Interviewer: What chemical problem does this site on the MliC family protein pose?

Designer: It is a largely helical surface where aromatic and aliphatic side chains lie among arginines. A binder has to cover the greasy parts while leaving the charged groups with partners or access to water. The structures and effects on binding discussed here are a model's predictions, not measurements.

Interviewer: The target sequence is: MLKTEQRGWIKGRNDCWKSADQPACIADSYRLRIAELQARYRLVEATGPVFYQCDGNPAKEVVARFFRTEPPTAIVEFGDRSSLMYLEQTASGARYQGQNESLWEHDGEAIVVWGYQGPEMHCTAR

The starting minibinder, with 78 residues, is: SSDYVRSAEAVLALIRQFIRAIKDAEVREAFEEILESFEEDFEFIKGGGEEQLEQLLETLLAFLEVLIAAKRRERRRS

Computed backbone of the complex, before any changes:
Amino acid sequence: MLKTEQRGWIKGRNDCWKSADQPACIADSYRLRIAELQARYRLVEATGPVFYQCDGNPAKEVVARFFRTEPPTAIVEFGDRSSLMYLEQTASGARYQGQNESLWEHDGEAIVVWGYQGPEMHCTAR
Amino acid sequence: SSDYVRSAEAVLALIRQFIRAIKDAEVREAFEEILESFEEDFEFIKGGGEEQLEQLLETLLAFLEVLIAAKRRERRRS
């Protein structure tokens, strides 16, 4: 439902009132929401799809599409569900992070976590 | 600071015009929700410091660029 989705990101923006730098926090909230909409409605061209086979199992397929938004985003599909992810910098490099999902990619390999506290899937681009 | 406020008001007005011209209702409604939130924040922030207003204006300009791209995509599909 559109109103439910809007309330989610608005609640995150409203939490900025607790931030040490409220205007920057608010601006970031808008930047993330705009990037989400650009990806969801394909307002920019996708790179990919990249097809990953996970854990050596042909039945475990992860499909990723990447968007040159700011920040960069990805839409990652596994089974009948999808996750919108934002690129984040980590100590070990860049990782795409969704609500309960993540994709870390390097040289045609990926580590995918799907769901809250889900196990790591070790995936190879086909 | 009043220069930044006037600039932000002008960009907001332009953003509103672009949003209203979007034909895809789902896309238009999603961007209208962002604009409404932005207008609320602007009323709160416009009495603030110059740095806050500058950050707001930069965000508005980025938003406008996204809207121009969205309108361009509609033309390609028509």

How do they meet?

Designer: The binder's second helix runs along the target's Trp9, Tyr30 and Leu37. Its third helix reaches from target Pro23 past Ile34 to Leu43. Each round is compared with the parent sequence, meaning the best design so far.

Interviewer: If we make A30I, do we lose affinity?

Designer: Yes, predicted affinity falls. Binder Ala30, in the second helix, rests against target Leu37. Isoleucine meets target Leu2 and Gln6 instead, and binder Phe31 loses target Leu43. The branched side chain may be too large for alanine's place, so the parent sequence stays.

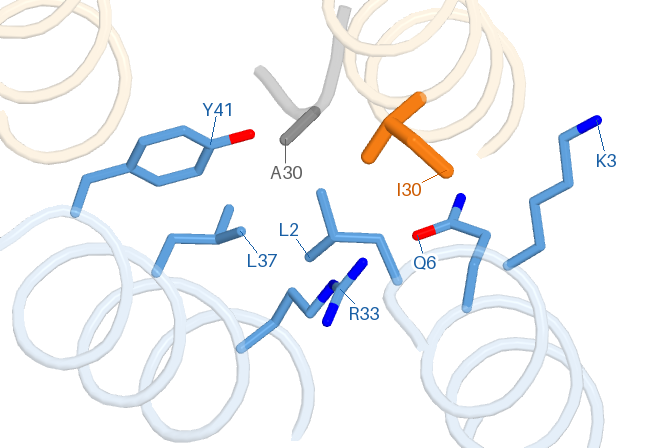
A30I near target Leu2, Gln6 and Leu37, with the old side chain in gray, the new one in orange and target residues in blue. These views use one predicted model apiece and draw its polar contacts as dashes; the text follows the consensus of the predictions, so the two can differ.

Interviewer: F63Y: good idea or bad idea for binding?

Designer: Bad idea; modelled binding drops. Either ring at this third-helix position lies against target Ile34, so the contacts don't explain the loss. One possibility is that tyrosine's hydroxyl is costly in oily surroundings. Phe63 stays.

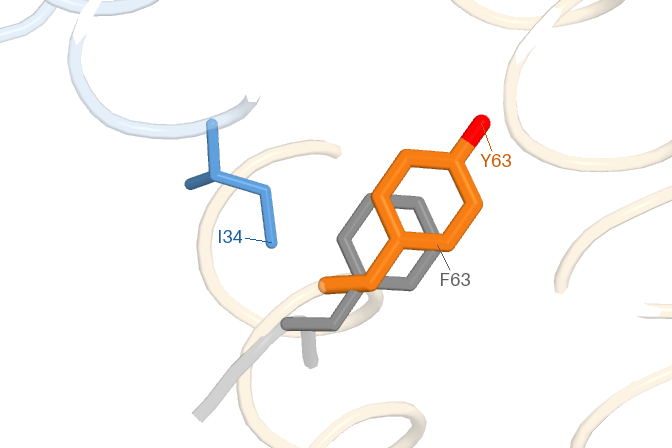
F63Y beside target Ile34.

Interviewer: Is the Q55L variant a stronger binder than the parent sequence?

Designer: Yes, it is predicted to be stronger. Binder Gln55, in the third helix, only grazes target Pro23 and Ala24. Leucine settles against both and adds target Ala27. These small nonpolar side chains offer an amide little to bond with, which probably explains why a hydrocarbon suits them. Q55L joins the parent sequence.

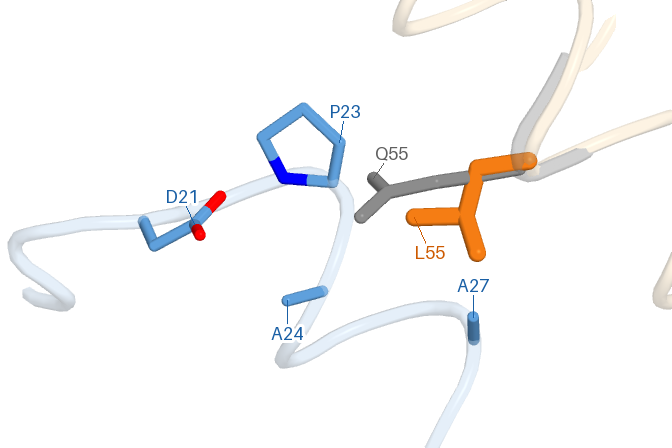
Q55L with target Pro23, Ala24 and Ala27.

Interviewer: If we make S37Y+A62G, do we lose affinity?

Designer: No, the model says we gain it. Binder Ser37, in the second helix, touches target Trp9, Arg13 and Tyr30. Tyrosine gives up the hydrogen bonds to Arg13 but keeps touching those residues and extends to target Ile10. Binder Glu33 also gains a salt bridge to target Arg7.

Position 62 in the third helix has no lasting target contact as alanine or glycine. A broad ring covering aromatic and aliphatic surface is the tempting explanation, but the mutations aren't separated. Both are carried forward.

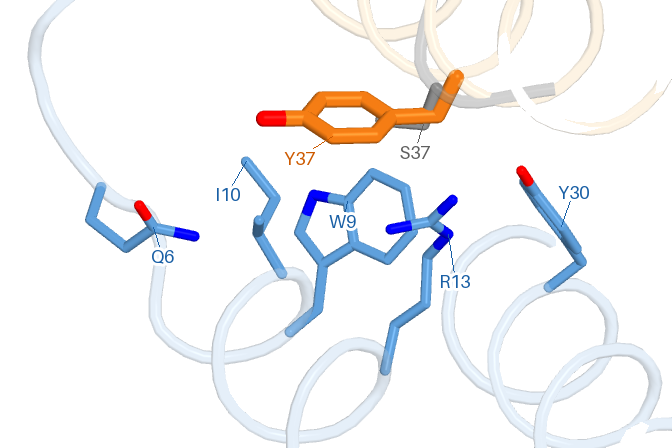
S37Y among target Trp9, Ile10, Arg13 and Tyr30.

Interviewer: What about A30I+G49T, good idea or bad?

Designer: Bad idea; predicted binding drops sharply. Ile30 again trades target Leu37 for Leu2 and Gln6. Binder Glu26 loses target Tyr41, while binder Val27 and Phe31 lose target Leu43. Loop position 49 stays clear of the target, though replacing glycine could strain the turn. Either mutation may contribute, and neither is kept.

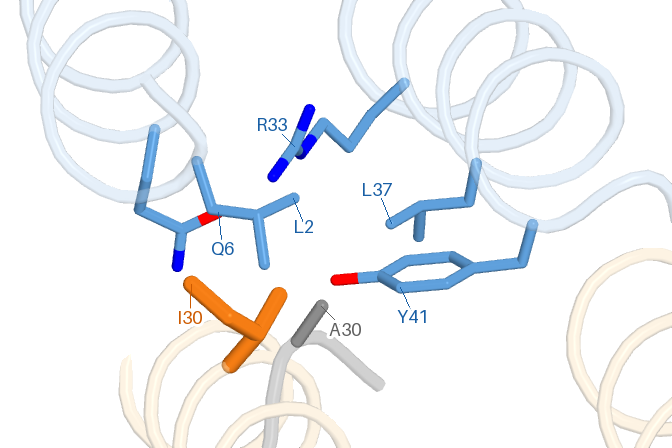
A30I with target Leu2, Gln6, Leu37 and Tyr41.

Interviewer: Does A70F give a stronger binder than the parent sequence?

Designer: No, a weaker one in the prediction. Binder Ala70, in the third helix, sits against target Leu43. Phenylalanine keeps that contact and reaches target Tyr41, but the binder shifts, and its Glu26, Val27 and Ala30 lose target Tyr41, Leu43 and Leu37 respectively. The ring seems to make room at the second helix's expense. Ala70 stays.

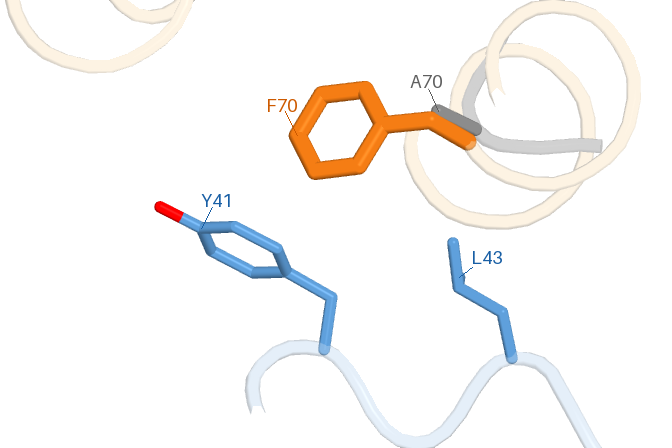
A70F near target Tyr41 and Leu43, with the old binder laid onto the new pose.

Interviewer: If we make V27A+E33T, does affinity suffer?

Designer: Yes, predicted affinity falls steeply. Both sit in the second helix. Binder Val27 covers target Tyr41 and Leu43, whereas alanine only brushes target Leu2. Binder Glu33 forms salt bridges with target Arg7 and Arg33 and a hydrogen bond to Trp9, whereas the short, neutral threonine just touches target Gln6. The binder moves, having lost both nonpolar packing and charge pairing, and the blame can't be divided. The pair is dropped.

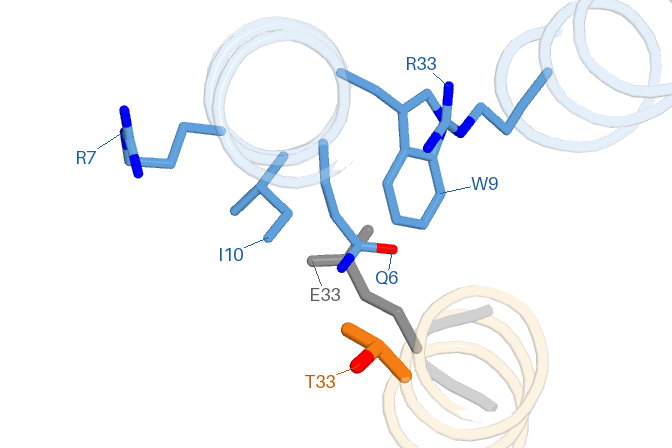
E33T with target Gln6, Arg7, Trp9 and Arg33.

Interviewer: Is A30I+F38L a good idea for binding?

Designer: No, computed binding drops. Leucine at binder position 38, in the second helix, preserves phenylalanine's packing and backbone hydrogen bond with target Tyr30. Ile30 leaves target Leu37 for Leu2, Lys3 and Gln6, and the binder shifts. That resembles the earlier Ile30 variants, but leucine's own effect is unresolved. The parent sequence stands.

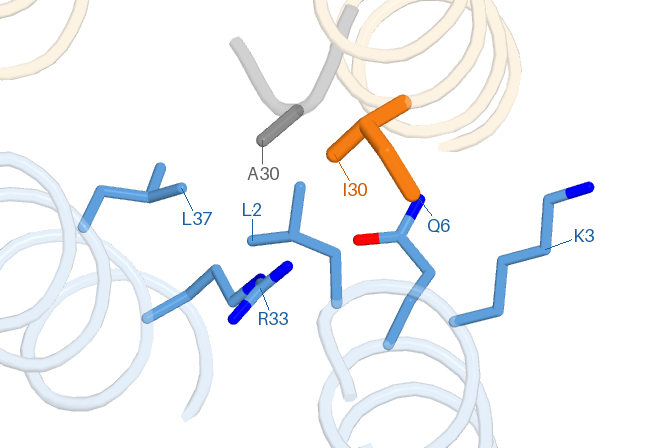
A30I alongside target Leu2, Lys3, Gln6 and Leu37.

Interviewer: Is the E29S+L55F variant stronger than the parent sequence?

Designer: No, it is predicted to be much weaker. Binder Leu55 lies on target Pro23 and Ala27, while phenylalanine touches Pro23 and Ala24 and misses Ala27. A rigid ring may fit this patch poorly. Position 29 has no stable target contact either way, but serine favors helices less than glutamate and could unsettle the second helix. Neither mutation is kept.

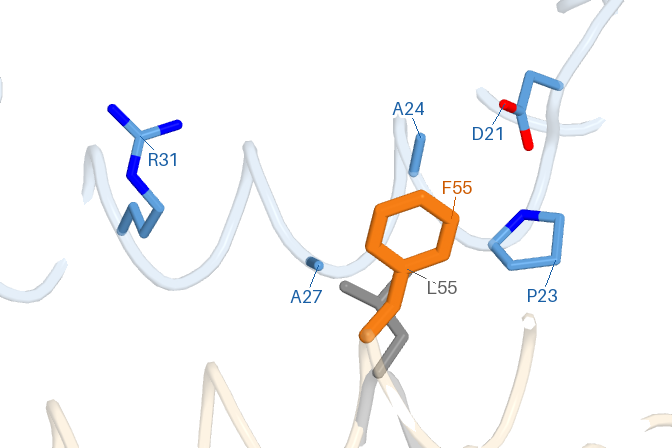
L55F with target Pro23, Ala24 and Ala27.

Interviewer: Do we lose affinity with E29F+I34M?

Designer: No, predicted affinity is about the same. Binder Ile34, in the second helix, contacts target Trp9, Tyr30 and Arg33. The longer, flexible methionine adds target Ile34 and Leu37, but binder Glu33 loses its hold on target Trp9, so gains and losses may cancel. Binder Phe29 finds no lasting partner on the target. The parent sequence is unchanged.

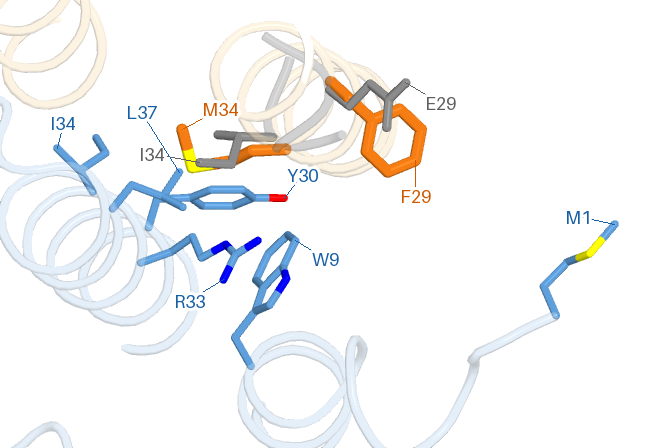
I34M and E29F, with target Trp9, Tyr30, Arg33, Ile34 and Leu37.

Interviewer: And A30I alone, on the present parent sequence: good idea or bad?

Designer: Bad idea; modelled binding drops a long way. Ile30 again swaps target Leu37 for Leu2, Lys3 and Gln6. The binder shifts, pulling its Glu26 off target Tyr41 and its Val27 off both Tyr41 and Leu43. So this mutation is enough by itself to cause the damage, probably because the helix needs a close approach here. Ala30 stays.

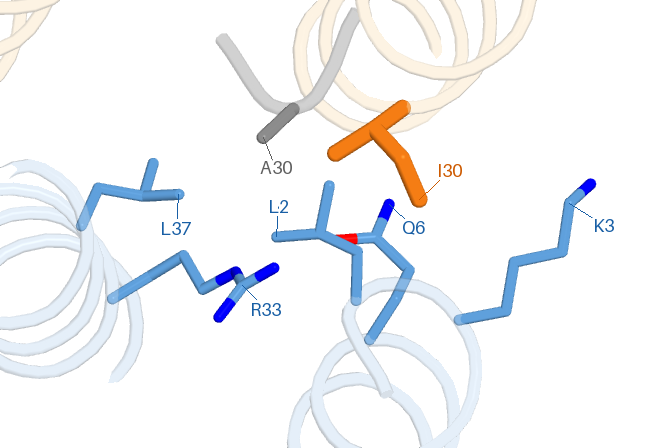
A30I with target Leu2, Lys3, Gln6 and Leu37.

Interviewer: Does R20E+T59S bind more strongly than the parent sequence?

Designer: No, far more weakly by prediction. Position 20, in the binder's first helix, makes no sustained target contact with either charge. Binder Thr59, in the third helix, skims target Ala27, Tyr30 and Arg31. Serine packs against Tyr30, but the binder moves and its Glu26 and Val27 lose target Tyr41. This pair alone can't show which mutation is responsible, and both are left behind.

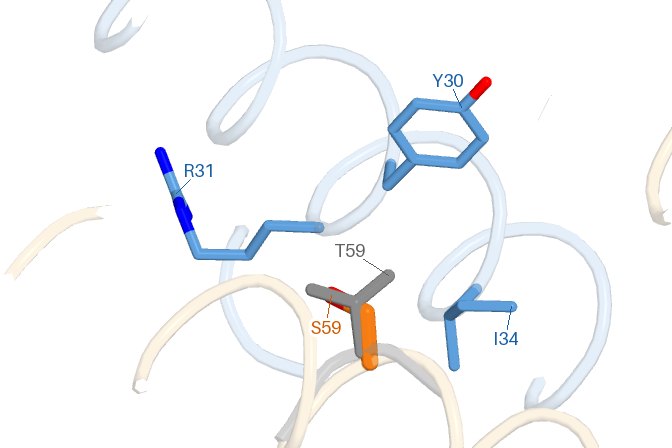
T59S near target Tyr30, Arg31 and Ile34, with the old binder laid onto the new pose.

Interviewer: If we make just T59S, do we lose affinity?

Designer: Yes, predicted affinity falls heavily, so the loss doesn't require R20E. Ser59 touches target Tyr30 and hydrogen bonds to the backbone of target Arg31, yet the binder again slides off target Tyr41, and its Val27 loses target Leu43. Threonine's extra methyl may act as a spacer that sets how the helices sit. Thr59 stays, light as its contacts are.

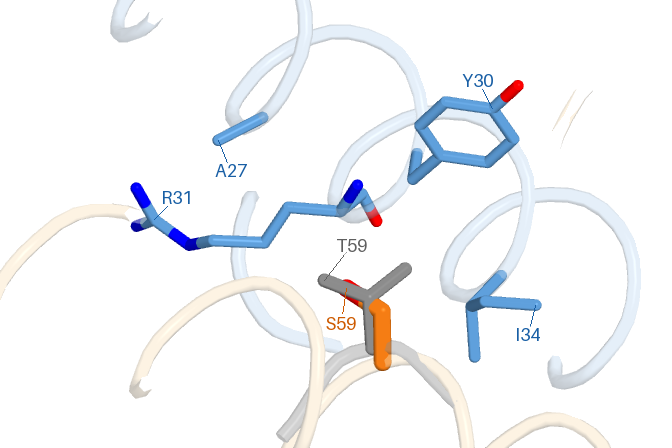
T59S with target Ala27, Tyr30 and Arg31, the old binder laid onto the new pose.

Interviewer: E26I+A30M: good idea or bad idea?

Designer: Bad idea, with a large drop in computed binding. Binder Glu26, in the second helix, leans on target Tyr41, while isoleucine there scarcely reaches target Leu2. Met30 keeps target Leu37 and adds Leu2 and Gln6, but the binder shifts and its Val27 loses target Tyr41 and Leu43. That fits the idea of crowding at position 30, though E26I may share the blame. Neither is kept.

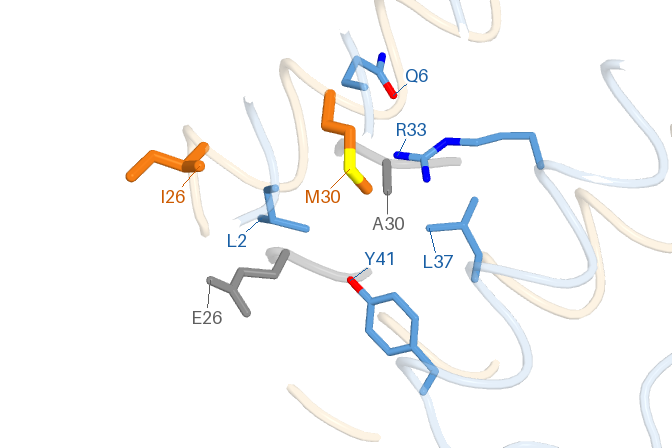
A30M and E26I, with target Leu2, Gln6, Leu37 and Tyr41.

Interviewer: Is the A69R variant stronger than the parent sequence?

Designer: No, they are predicted to be roughly equivalent. Neither alanine nor arginine at this third-helix position engages the target. Both suit a helix, and the added charge presumably stays in water. With nothing gained, Ala69 remains.

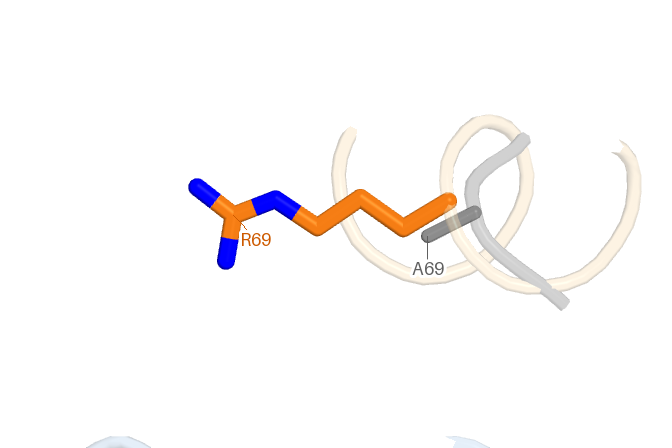
A69R, with no target residue close enough to be drawn.

Interviewer: Would L55M+F63L cost us affinity?

Designer: No, modelled affinity is essentially kept. Binder Met55 covers target Pro23 and Ala27, as leucine does, and adds Ala24. Binder Leu63 takes over phenylalanine's contact with target Ile34. Both positions stay hydrophobic, which may be what counts, although opposing effects could be hidden in the pair. The parent sequence stays.

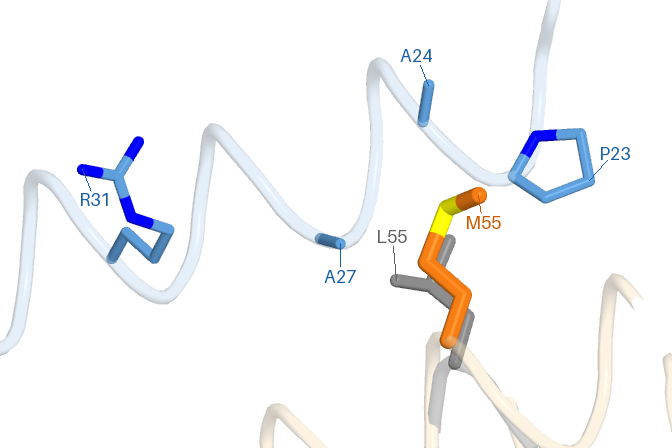
L55M with target Pro23, Ala24 and Ala27.

Interviewer: Is Q52A good or bad for binding?

Designer: Neither, really. Predicted binding holds about steady. Alanine at this third-helix position touches target Pro23 just as glutamine does, which suggests the amide adds little. Gln52 is retained.

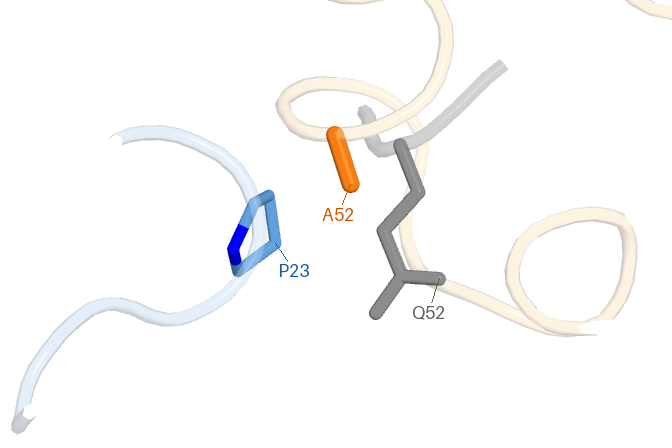
Q52A beside target Pro23.

Interviewer: Is L67T a stronger binder than the parent sequence?

Designer: No, it is predicted to be far weaker, and the model can't place it reliably on the target. Binder Leu67, in the third helix, has no persistent target contact, so lost contacts don't explain this. It may support the binder's own core, where a smaller, polar threonine would pack poorly. Leu67 stays.

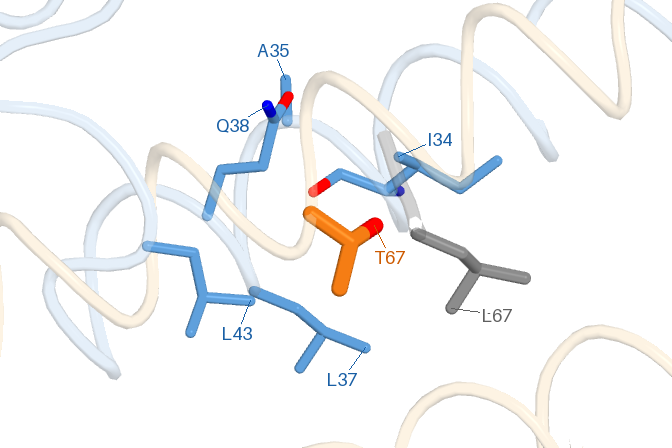
L67T near target Ile34, Leu37, Gln38 and Leu43, with the variant laid onto the earlier design's pose.

Interviewer: If we make F31E, do we lose affinity?

Designer: Yes, predicted affinity plunges, and no trustworthy bound arrangement emerges. Binder Phe31, in the second helix, lies against target Leu37 and Leu43. Glutamate would remove that broad nonpolar surface and put a charge beside side chains that can't compensate it, which is the likely cost. Phe31 stays.

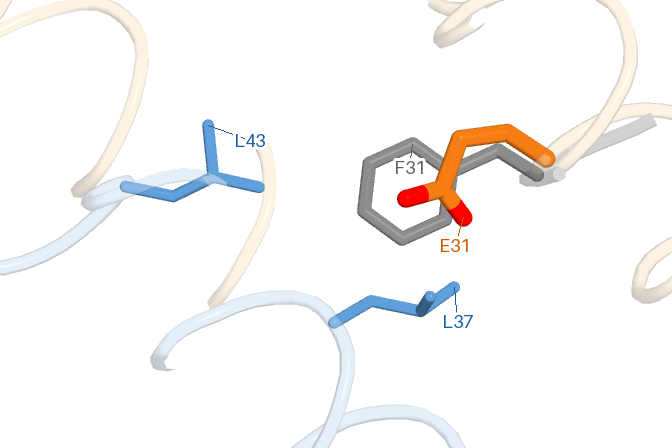
F31E near target Leu37 and Leu43, with the variant laid onto the earlier design's pose.

Interviewer: Which design comes out best overall?

Designer: The one carrying S37Y+Q55L+A62G. It is predicted to bind far better than the start, and its interface is modelled with confidence.

Its sequence is: SSDYVRSAEAVLALIRQFIRAIKDAEVREAFEEILEYFEEDFEFIKGGGEEQLELLLETLLGFLEVLIAAKRRERRRS

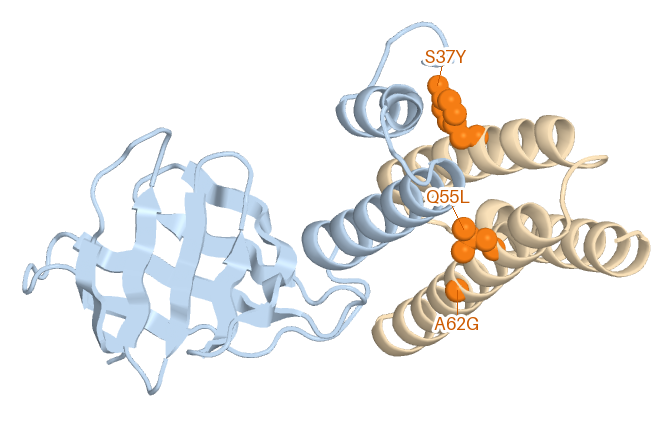
The whole final complex, with the target in pale blue, the binder in pale orange and the side chains that differ from the start as orange spheres.

Interviewer: So what does this target want from a binder?

Designer: The predictions favor nonpolar cover for target Leu37, Tyr41 and Leu43, supplied by binder Val27 and Phe31, with small alanines at positions 30 and 70. Around target Trp9 and Tyr30, they favor a hydrophobic residue at binder position 34 and Phe38, plus Tyr37, whose gain comes paired with Gly62. Acidic side chains at binder positions 33 and 41 meet the target's Arg7, Arg33 and Arg13.

On the binder's third helix, the predictions favor leucine or perhaps methionine at 55 against target Pro23 and Ala27, threonine at 59, and a purely nonpolar side chain at 63 against target Ile34. They argue against bulk at binder positions 30 and 70, charge at 31, serine at 59, tyrosine at 63 and threonine at 67. Above all, they disfavor new contacts that come at the price of moving the binder off the target's Leu37, Tyr41 and Leu43.